User: The target is a CdiI immunity protein domain-containing protein from Gemmataceae.

Target sequence: MLGLGQAMRADICSSDDYDTRDRLAAAIRTLGGVHESEWESLGVGLHRFHFPEGELSVFVDAWLVDIAGPDQLVQQVLQLISGRDHG

Starting minibinder: MSSEEFEELKKKVGRKMLYKADEEKDEEAIKIFLSIQASIAKEKNPEEFLNSEDYKKILEIIDKNKGEKYKEVKDLLDILKEDFEKFIEKNR

Computed backbone of the complex, before any changes:
Amino acid sequence: MLGLGQAMRADICSSDDYDTRDRLAAAIRTLGGVHESEWESLGVGLHRFHFPEGELSVFVDAWLVDIAGPDQLVQQVLQLISGRDHG
Amino acid sequence: MSSEEFEELKKKVGRKMLYKADEEKDEEAIKIFLSIQASIAKEKNPEEFLNSEDYKKILEIIDKNKGEKYKEVKDLLDILKEDFEKFIEKNR
């Protein structure tokens, strides 16, 4: 229940949407995310990125890619993915 | 038995496993949560998952540690087992 350090969660795309997954990776890079850690098993993964604002987690399973982190950081990632595509 | 209903159950349980793994600071617990999620994702039949070698190995790891180190993993697995058994009974 207590979501300290996890103010917001957002669904990104289905796990087979590689174009959107690429945009997610690019957005994280653009915002200055530093890959901190990764755990992965047979297509299921948890990735953490360090930002000045806090930690961003990226969840990948067989169906869904979603993210969690400080609400402002998650909103910035969503803005970069949804309407400001670099093509 | 509705394969679509089972896929939705797997999605729900799998998300709980991933979120719980993110909350843990224990690398071993994280690996167990991710292994459970990966094993669930590949099964089309809840009976086959509950009888699977992967599931049994995970239970053995928890049992060897008396469940105390992996209490949250064990608690979530108990909920998962109950949900899967209810699904099996509903579709019998």

Advisor: All structures and binding outcomes here are computational predictions, and none has been measured.

User: What does the first step, p.Leu18Ile + p.Leu34Glu, do to the binder?

Advisor: It is predicted to weaken binding greatly, so the starting design remains the incumbent. Leu18, in helix 1, rests on target Phe59, while Leu34, in helix 2, lies against target Trp39 and Val44. The variant cannot be placed reliably on the target. Putting a charge on that hydrophobic strand surface is probably costly, though isoleucine's different branching could also matter.

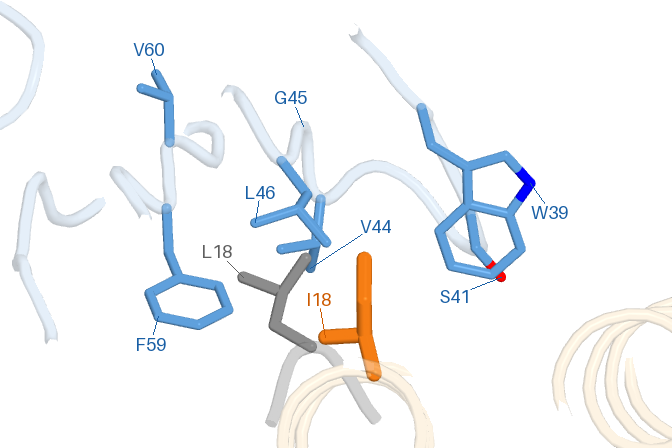
The p.Leu18Ile site near target Val44, Leu46 and Phe59, with the old side chain gray, the new one orange and target residues blue. Here and below, any dashes link polar atoms that lie close in one sampled model; the text follows the consensus of the predictions, so the two can differ.

User: What about p.Lys11Leu + p.Leu18Thr, both in helix 1?

Advisor: Affinity is expected to fall, and the pair is dropped. Leu11 packs against target Trp63 as lysine did, but Thr18 has no stable contact. Binder Arg15 gains a salt bridge to target Asp11, while packing on target Trp39, Val44 and Leu46 thins. Threonine may be too short and polar to replace leucine.

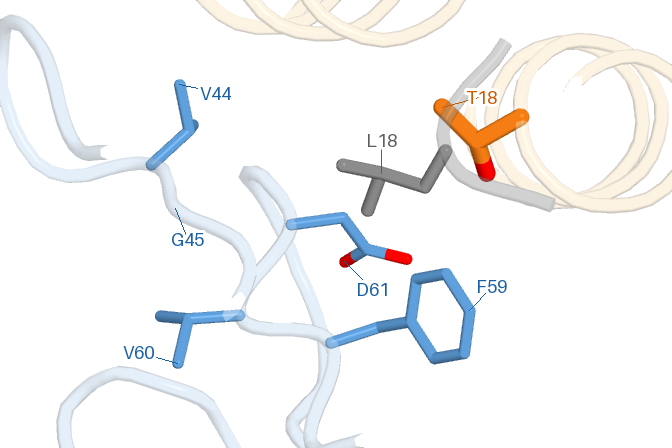
The p.Leu18Thr site with target Val44, Phe59 and Asp61.

User: And p.Glu7Thr + p.Leu34Ile?

Advisor: This design is superior by the score and becomes the incumbent. In helix 1, Thr7 settles against target Trp63, which glutamate only grazed. Ile34 keeps leucine's contacts with target Trp39 and Val44 and adds Glu40, Ser41 and Gly45. Its branching near the backbone may fit this surface better, although either edit could contribute.

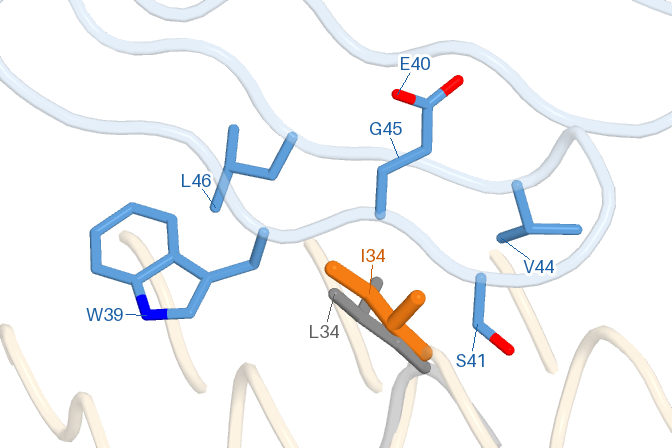
The p.Leu34Ile site with target Trp39, Glu40, Ser41, Val44 and Gly45.

User: How does p.Leu18Trp + p.Ala41Gln compare?

Advisor: It is predicted to be harmful and is set aside. Trp18 still meets target Phe59. In helix 2, Gln41 keeps alanine's contact with target Trp63 and adds a backbone hydrogen bond to Ala62. Binder Arg15 trades target Leu64 for a salt bridge with Asp11, and binder Asp22 leaves target Leu46. The bulky indole may displace its neighbours.

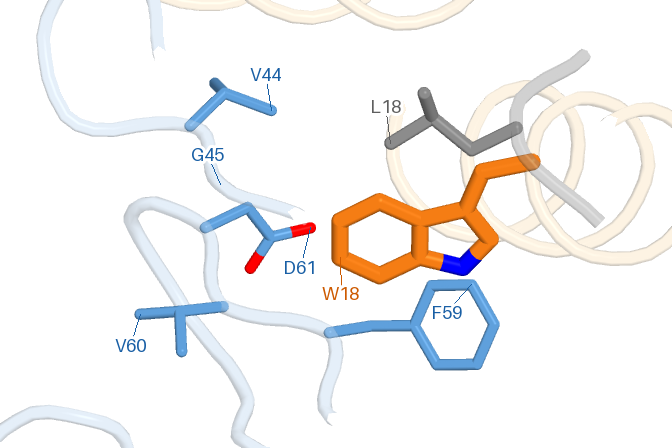
The p.Leu18Trp site with target Val44, Phe59 and Asp61.

User: What happens with p.Asp22Trp + p.Ala41Leu?

Advisor: Predicted binding weakens sharply, so the incumbent stays. Asp22, in helix 1, packs on target Leu46 and Phe59, hydrogen-bonds to Ser57 and forms a salt bridge with Arg48. Tryptophan touches all of these but cannot supply the charge, a plausible reason for the loss. Leu41 simply touches target Trp63, as alanine did.

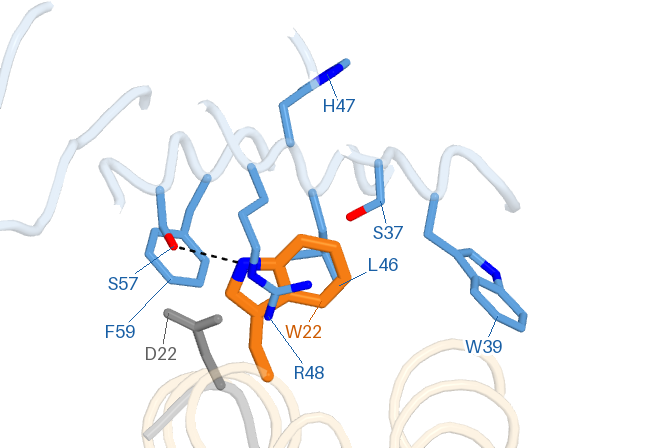
The p.Asp22Trp site with target Leu46, Arg48, Ser57 and Phe59.

User: And p.Val13Leu + p.Ala41Gln?

Advisor: The pair is expected to enhance affinity, and both edits are kept. Position 13, in helix 1, has no lasting target contact either way. Gln41 again reaches the backbone of target Ala62, a loop whose exposed peptide groups suit an amide. Binder Glu27 gains a salt bridge to target Arg48, while binder Arg15 leaves target Leu64. Leu13 may share the credit, but this result points to Trp18 as the earlier liability.

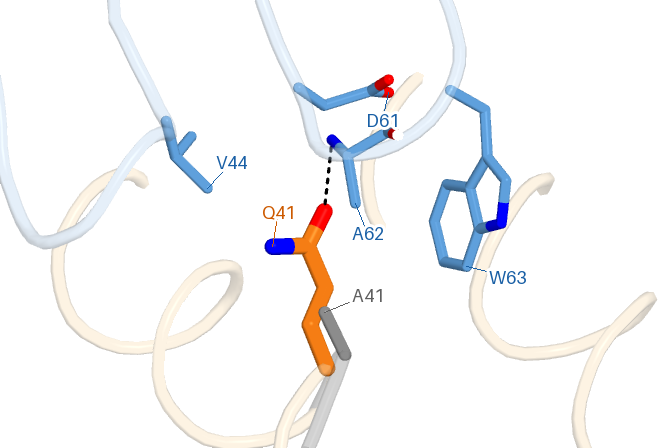
The p.Ala41Gln site with target Asp61, Ala62 and Trp63.

User: What does p.Ser35Glu do in helix 2?

Advisor: It is predicted to be harmless but no help, and is not adopted. Serine and glutamate both only brush target Ser41. Binder Ala38 gains packing on target Leu42 while binder Gln41 loses target Ala62, changes that may offset each other.

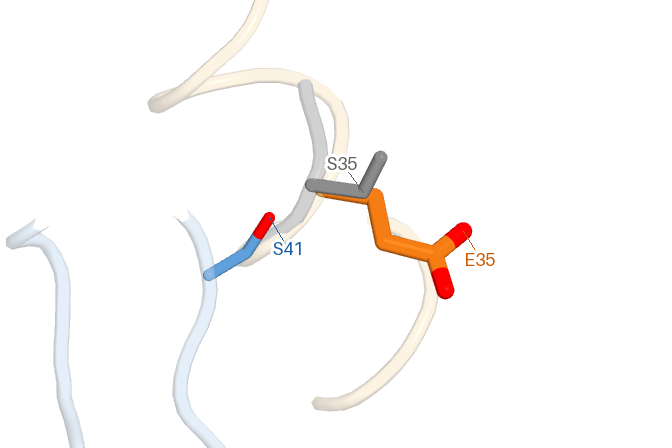
The p.Ser35Glu site with target Ser41.

User: Does reversing a charge with p.Lys57Glu matter?

Advisor: Expected affinity is about the same, so Lys57 stays. This helix 4 position lies away from the target, presumably leaving either charge little to act on. Binder Arg15 regains target Leu64 without evident benefit.

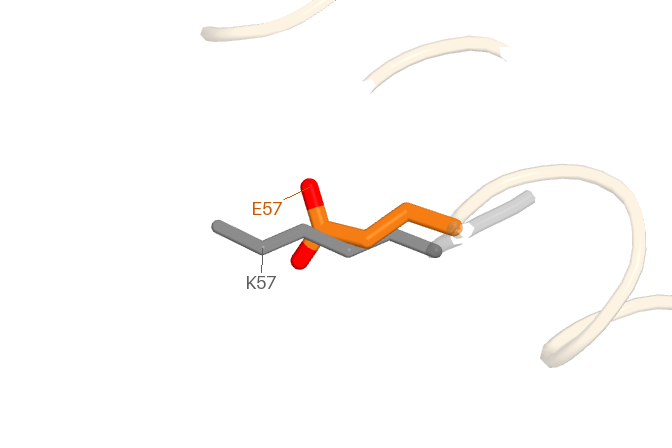
The p.Lys57Glu site, with no target residue near enough to draw.

User: How about p.Glu27Ala + p.Ile30Val in helix 2?

Advisor: The result is inferior by the score and is discarded. Glu27 packs on target Trp39 and pairs with Arg48, whereas alanine hardly reaches the ring and forms no salt bridge. Val30 retains isoleucine's contacts with target Trp39 and Leu46, but binder Gln41 loses its hydrogen bond to target Ala62. Shortening both side chains probably leaves Trp39 less well covered.

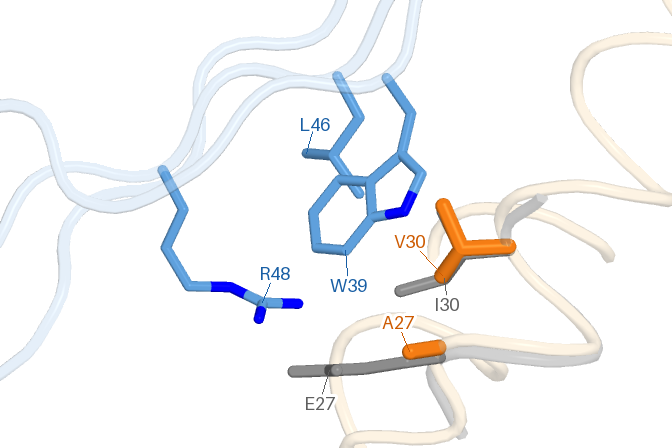
The p.Glu27Ala + p.Ile30Val sites with target Trp39, Leu46 and Arg48.

User: What follows from p.Leu18Asp + p.Tyr19Met?

Advisor: A large drop in affinity is predicted, and neither edit is kept. Asp18 loses leucine's contact with target Phe59. Tyr19, beside it in helix 1, packed on target Arg9, Phe59 and Asp66 and hydrogen-bonded to Asp66. The binder now docks differently, with Met19 against target Trp63. Losing both a nonpolar anchor and the tyrosine hydroxyl likely undermines the original arrangement.

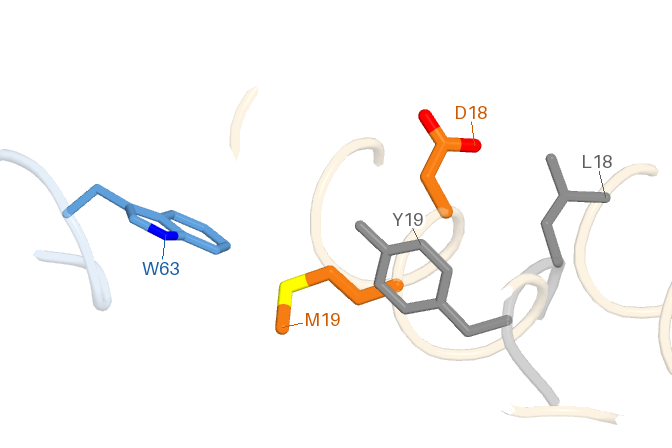
The p.Leu18Asp + p.Tyr19Met sites with target Trp63, the old binder overlaid on the new pose.

User: And p.Phe33Leu alone?

Advisor: It is predicted to strengthen binding, giving a new incumbent. Neither side chain at this helix 2 position holds a target contact, so the effect is presumably indirect, perhaps through how the helices settle. Binder Leu18 gains target Val44, binder Lys10 meets target Trp63, and binder Asp22 adds a backbone hydrogen bond with target Arg48. Binder Lys25 escapes the like charge of Arg48 but gives up a salt bridge to target Glu55.

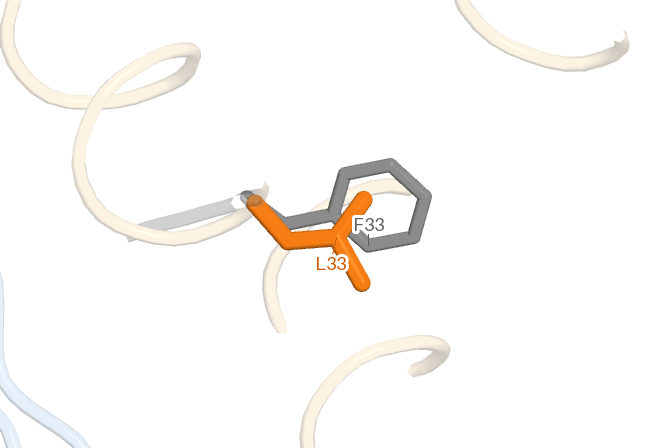
The p.Phe33Leu site, with no target residue within drawing range.

User: What about p.Glu28Lys + p.Lys31Gln, also in helix 2?

Advisor: The score shows no real change, and the incumbent stands. Position 28 makes no steady contact with either charge. Gln31 only skims target Trp39, where lysine packed, while binder Gln37 gains packing on target Asp61. That lysine contact seems dispensable.

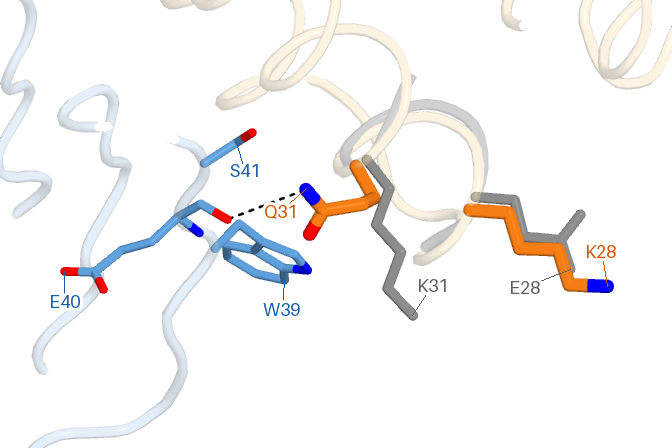
The p.Glu28Lys + p.Lys31Gln sites with target Trp39, Glu40 and Ser41.

User: How do the aromatics in p.Glu27Tyr + p.Ile30Phe fare?

Advisor: They are expected to reduce affinity greatly and are rejected. Tyr27 packs on target Trp39 but loses glutamate's hydrogen bond to it. Phe30 spreads from target Trp39 onto Glu40, Val44, Gly45 and Leu46. The binder shifts, its Thr7 and Lys10 leave target Trp63, and its Lys25 again approaches target Arg48. The rings may be too large, gaining local contact at the expense of the overall fit.

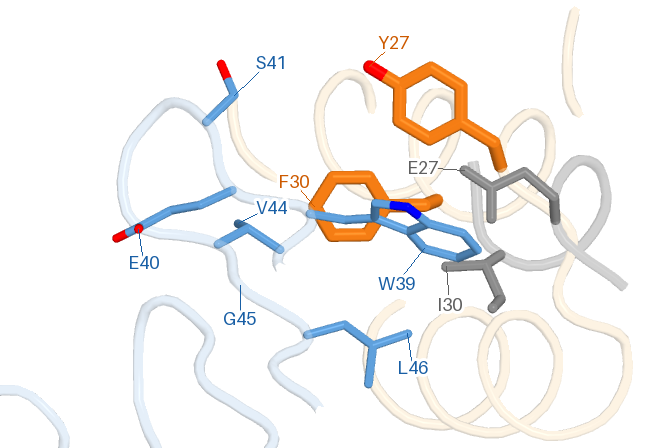
The p.Glu27Tyr + p.Ile30Phe sites with target Trp39, Val44 and Leu46, the old binder overlaid on the new pose.

User: And p.Lys31Tyr + p.Gln41Glu?

Advisor: This pair is far inferior by the score, so it goes no further. Tyr31 loses lysine's contact with target Trp39. Glu41 keeps glutamine's hydrogen bond to the backbone of target Ala62, but loses the one to Leu42 and brings a negative charge near Asp61. Repulsion is a likely cause, though the tyrosine's share is unknown.

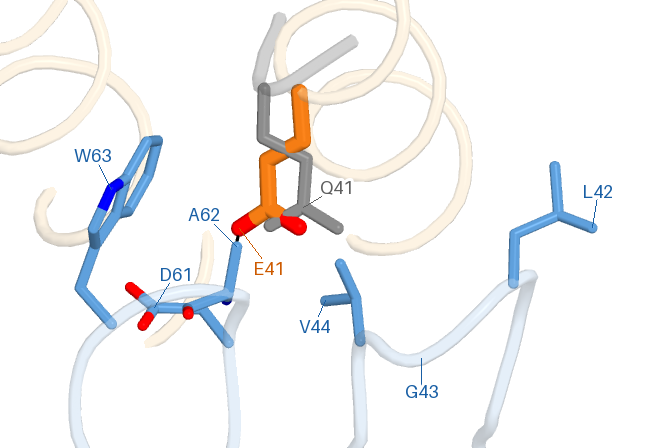
The p.Gln41Glu site with target Leu42, Asp61, Ala62 and Trp63.

User: What does p.Arg15Gln + p.Leu18Arg do?

Advisor: It is predicted to be very harmful, leaving the incumbent in place. Arg15, in helix 1, forms salt bridges with target Asp61 and Asp66 and hydrogen-bonds to the Leu64 backbone; glutamine holds none of these. Arg18 takes over the salt bridges and still touches target Phe59, but loses Val44. Binder Tyr19 also loses target Phe59 and its hydrogen bond to Asp66. Relocating the charge apparently cannot make up for the disrupted packing.

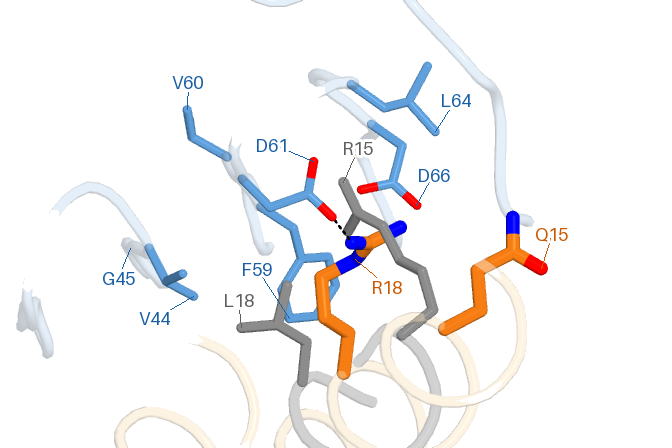
The p.Arg15Gln + p.Leu18Arg sites with target Phe59, Asp61, Leu64 and Asp66.

User: What if position 34 reverts, with p.Ile34Leu?

Advisor: Binding is predicted to weaken, so Ile34 stays. Here isoleucine packs on target Glu40, Ser41 and Val44, whereas leucine meets only Trp39. Binder Ala38 and Gln41 also lose their hold on target Leu42. This single edit between isomers suggests that shape matters at position 34, beyond hydrophobicity.

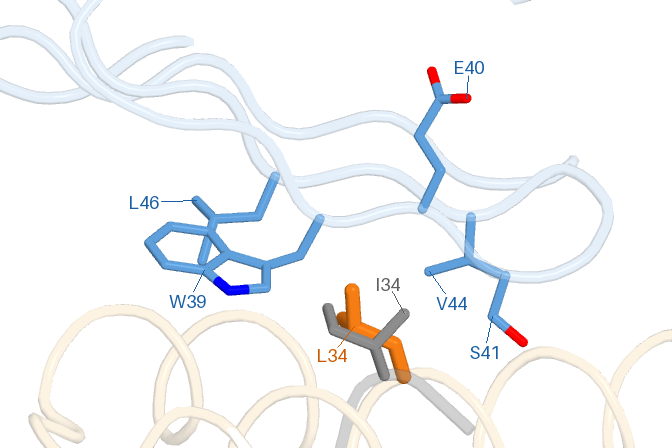
The p.Ile34Leu site with target Trp39, Glu40, Ser41 and Val44.

User: How about p.Glu24Leu + p.Gln37Ala?

Advisor: Affinity is expected to rise, and this becomes the incumbent. In the loop after helix 1, Glu24 scarcely touched target Arg48, while Leu24 makes a backbone hydrogen bond with it. In helix 2, Ala37 gives up glutamine's hydrogen bond to target Asp61 and most of its packing on Val44. Binder Lys10 also leaves target Trp63. The loop may sit better, but the contacts do not fully explain the gain.

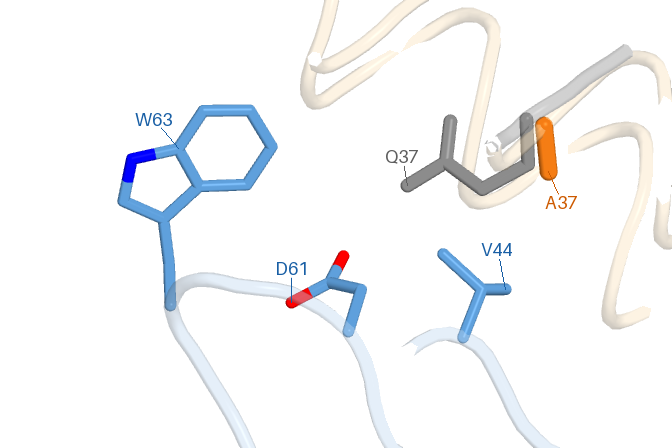
The p.Gln37Ala site with target Val44, Asp61 and Trp63.

User: And p.Lys11Arg + p.Glu23Lys in helix 1?

Advisor: Predicted binding is essentially unchanged, and neither edit is carried forward. Arg11 lies against target Trp63 as lysine did, both offering a long chain to the ring. Position 23 only grazes target Arg48, probably too loosely for its charge to count.

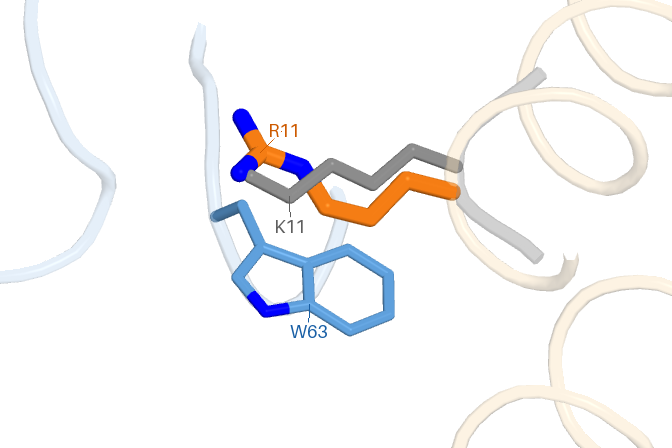
The p.Lys11Arg site with target Trp63.

User: What comes of p.Lys31Gln + p.Glu72Ala?

Advisor: The variant ties with the incumbent by the score and is not adopted. Gln31 preserves packing on target Trp39 and adds a hydrogen bond to the Glu40 backbone, perhaps too exposed to water to help. Position 72, in helix 5, has no stable target contact before or after.

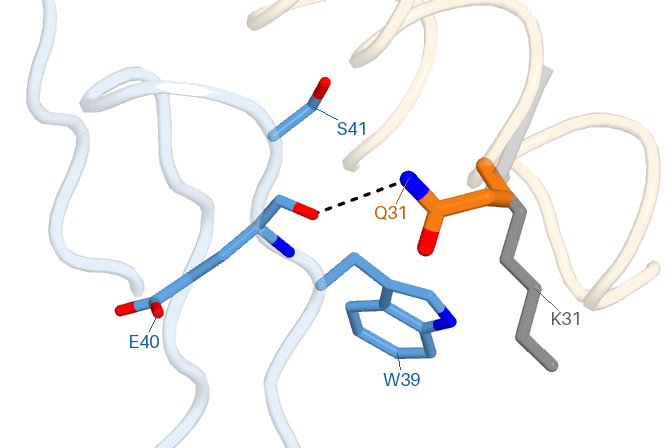
The p.Lys31Gln site with target Trp39, Glu40 and Ser41.

User: Which design is best overall?

Advisor: The one carrying p.Glu7Thr + p.Val13Leu + p.Glu24Leu + p.Phe33Leu + p.Leu34Ile + p.Gln37Ala + p.Ala41Gln. It is far superior to the start by the score, with a confidently predicted interface.

Final sequence: MSSEEFTELKKKLGRKMLYKADELKDEEAIKILISIAASIQKEKNPEEFLNSEDYKKILEIIDKNKGEKYKEVKDLLDILKEDFEKFIEKNR

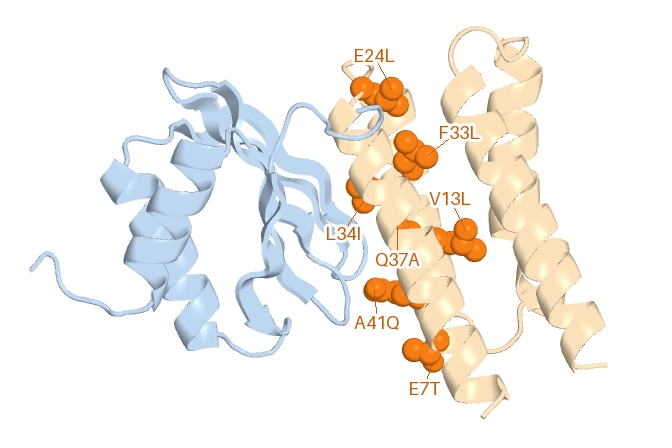
The final complex, with the target pale blue, the binder pale orange and side chains that differ from the start as orange spheres.

User: What does this target want from a binder?

Advisor: The predictions favor medium-sized aliphatic side chains on its hydrophobic strands: binder Leu18 against target Val44 and Phe59, and binder Ile30 and Ile34 against target Trp39, with Ile34 also covering Val44. The preference for isoleucine over leucine at 34 is directly supported. Every replacement of Leu18 fares worse, though always alongside another edit.

Around that core, they favor matched polar groups. Binder Arg15 pairs with target Asp61 and Asp66, binder Tyr19 hydrogen-bonds to target Asp66, binder Asp22 engages target Arg48 and Ser57, and binder Glu27 bonds to target Trp39. A neutral glutamine at binder position 41 reaches the target backbone at Leu42 and Ala62, and joins binder Thr7 and Lys11 around target Trp63. Away from the interface, leucine is preferred to phenylalanine at binder position 33.

The predictions, mostly from paired edits, argue against charges at binder positions 18 and 34, large rings at 18, 22, 27 and 30, and an acid at 41 beside target Asp61.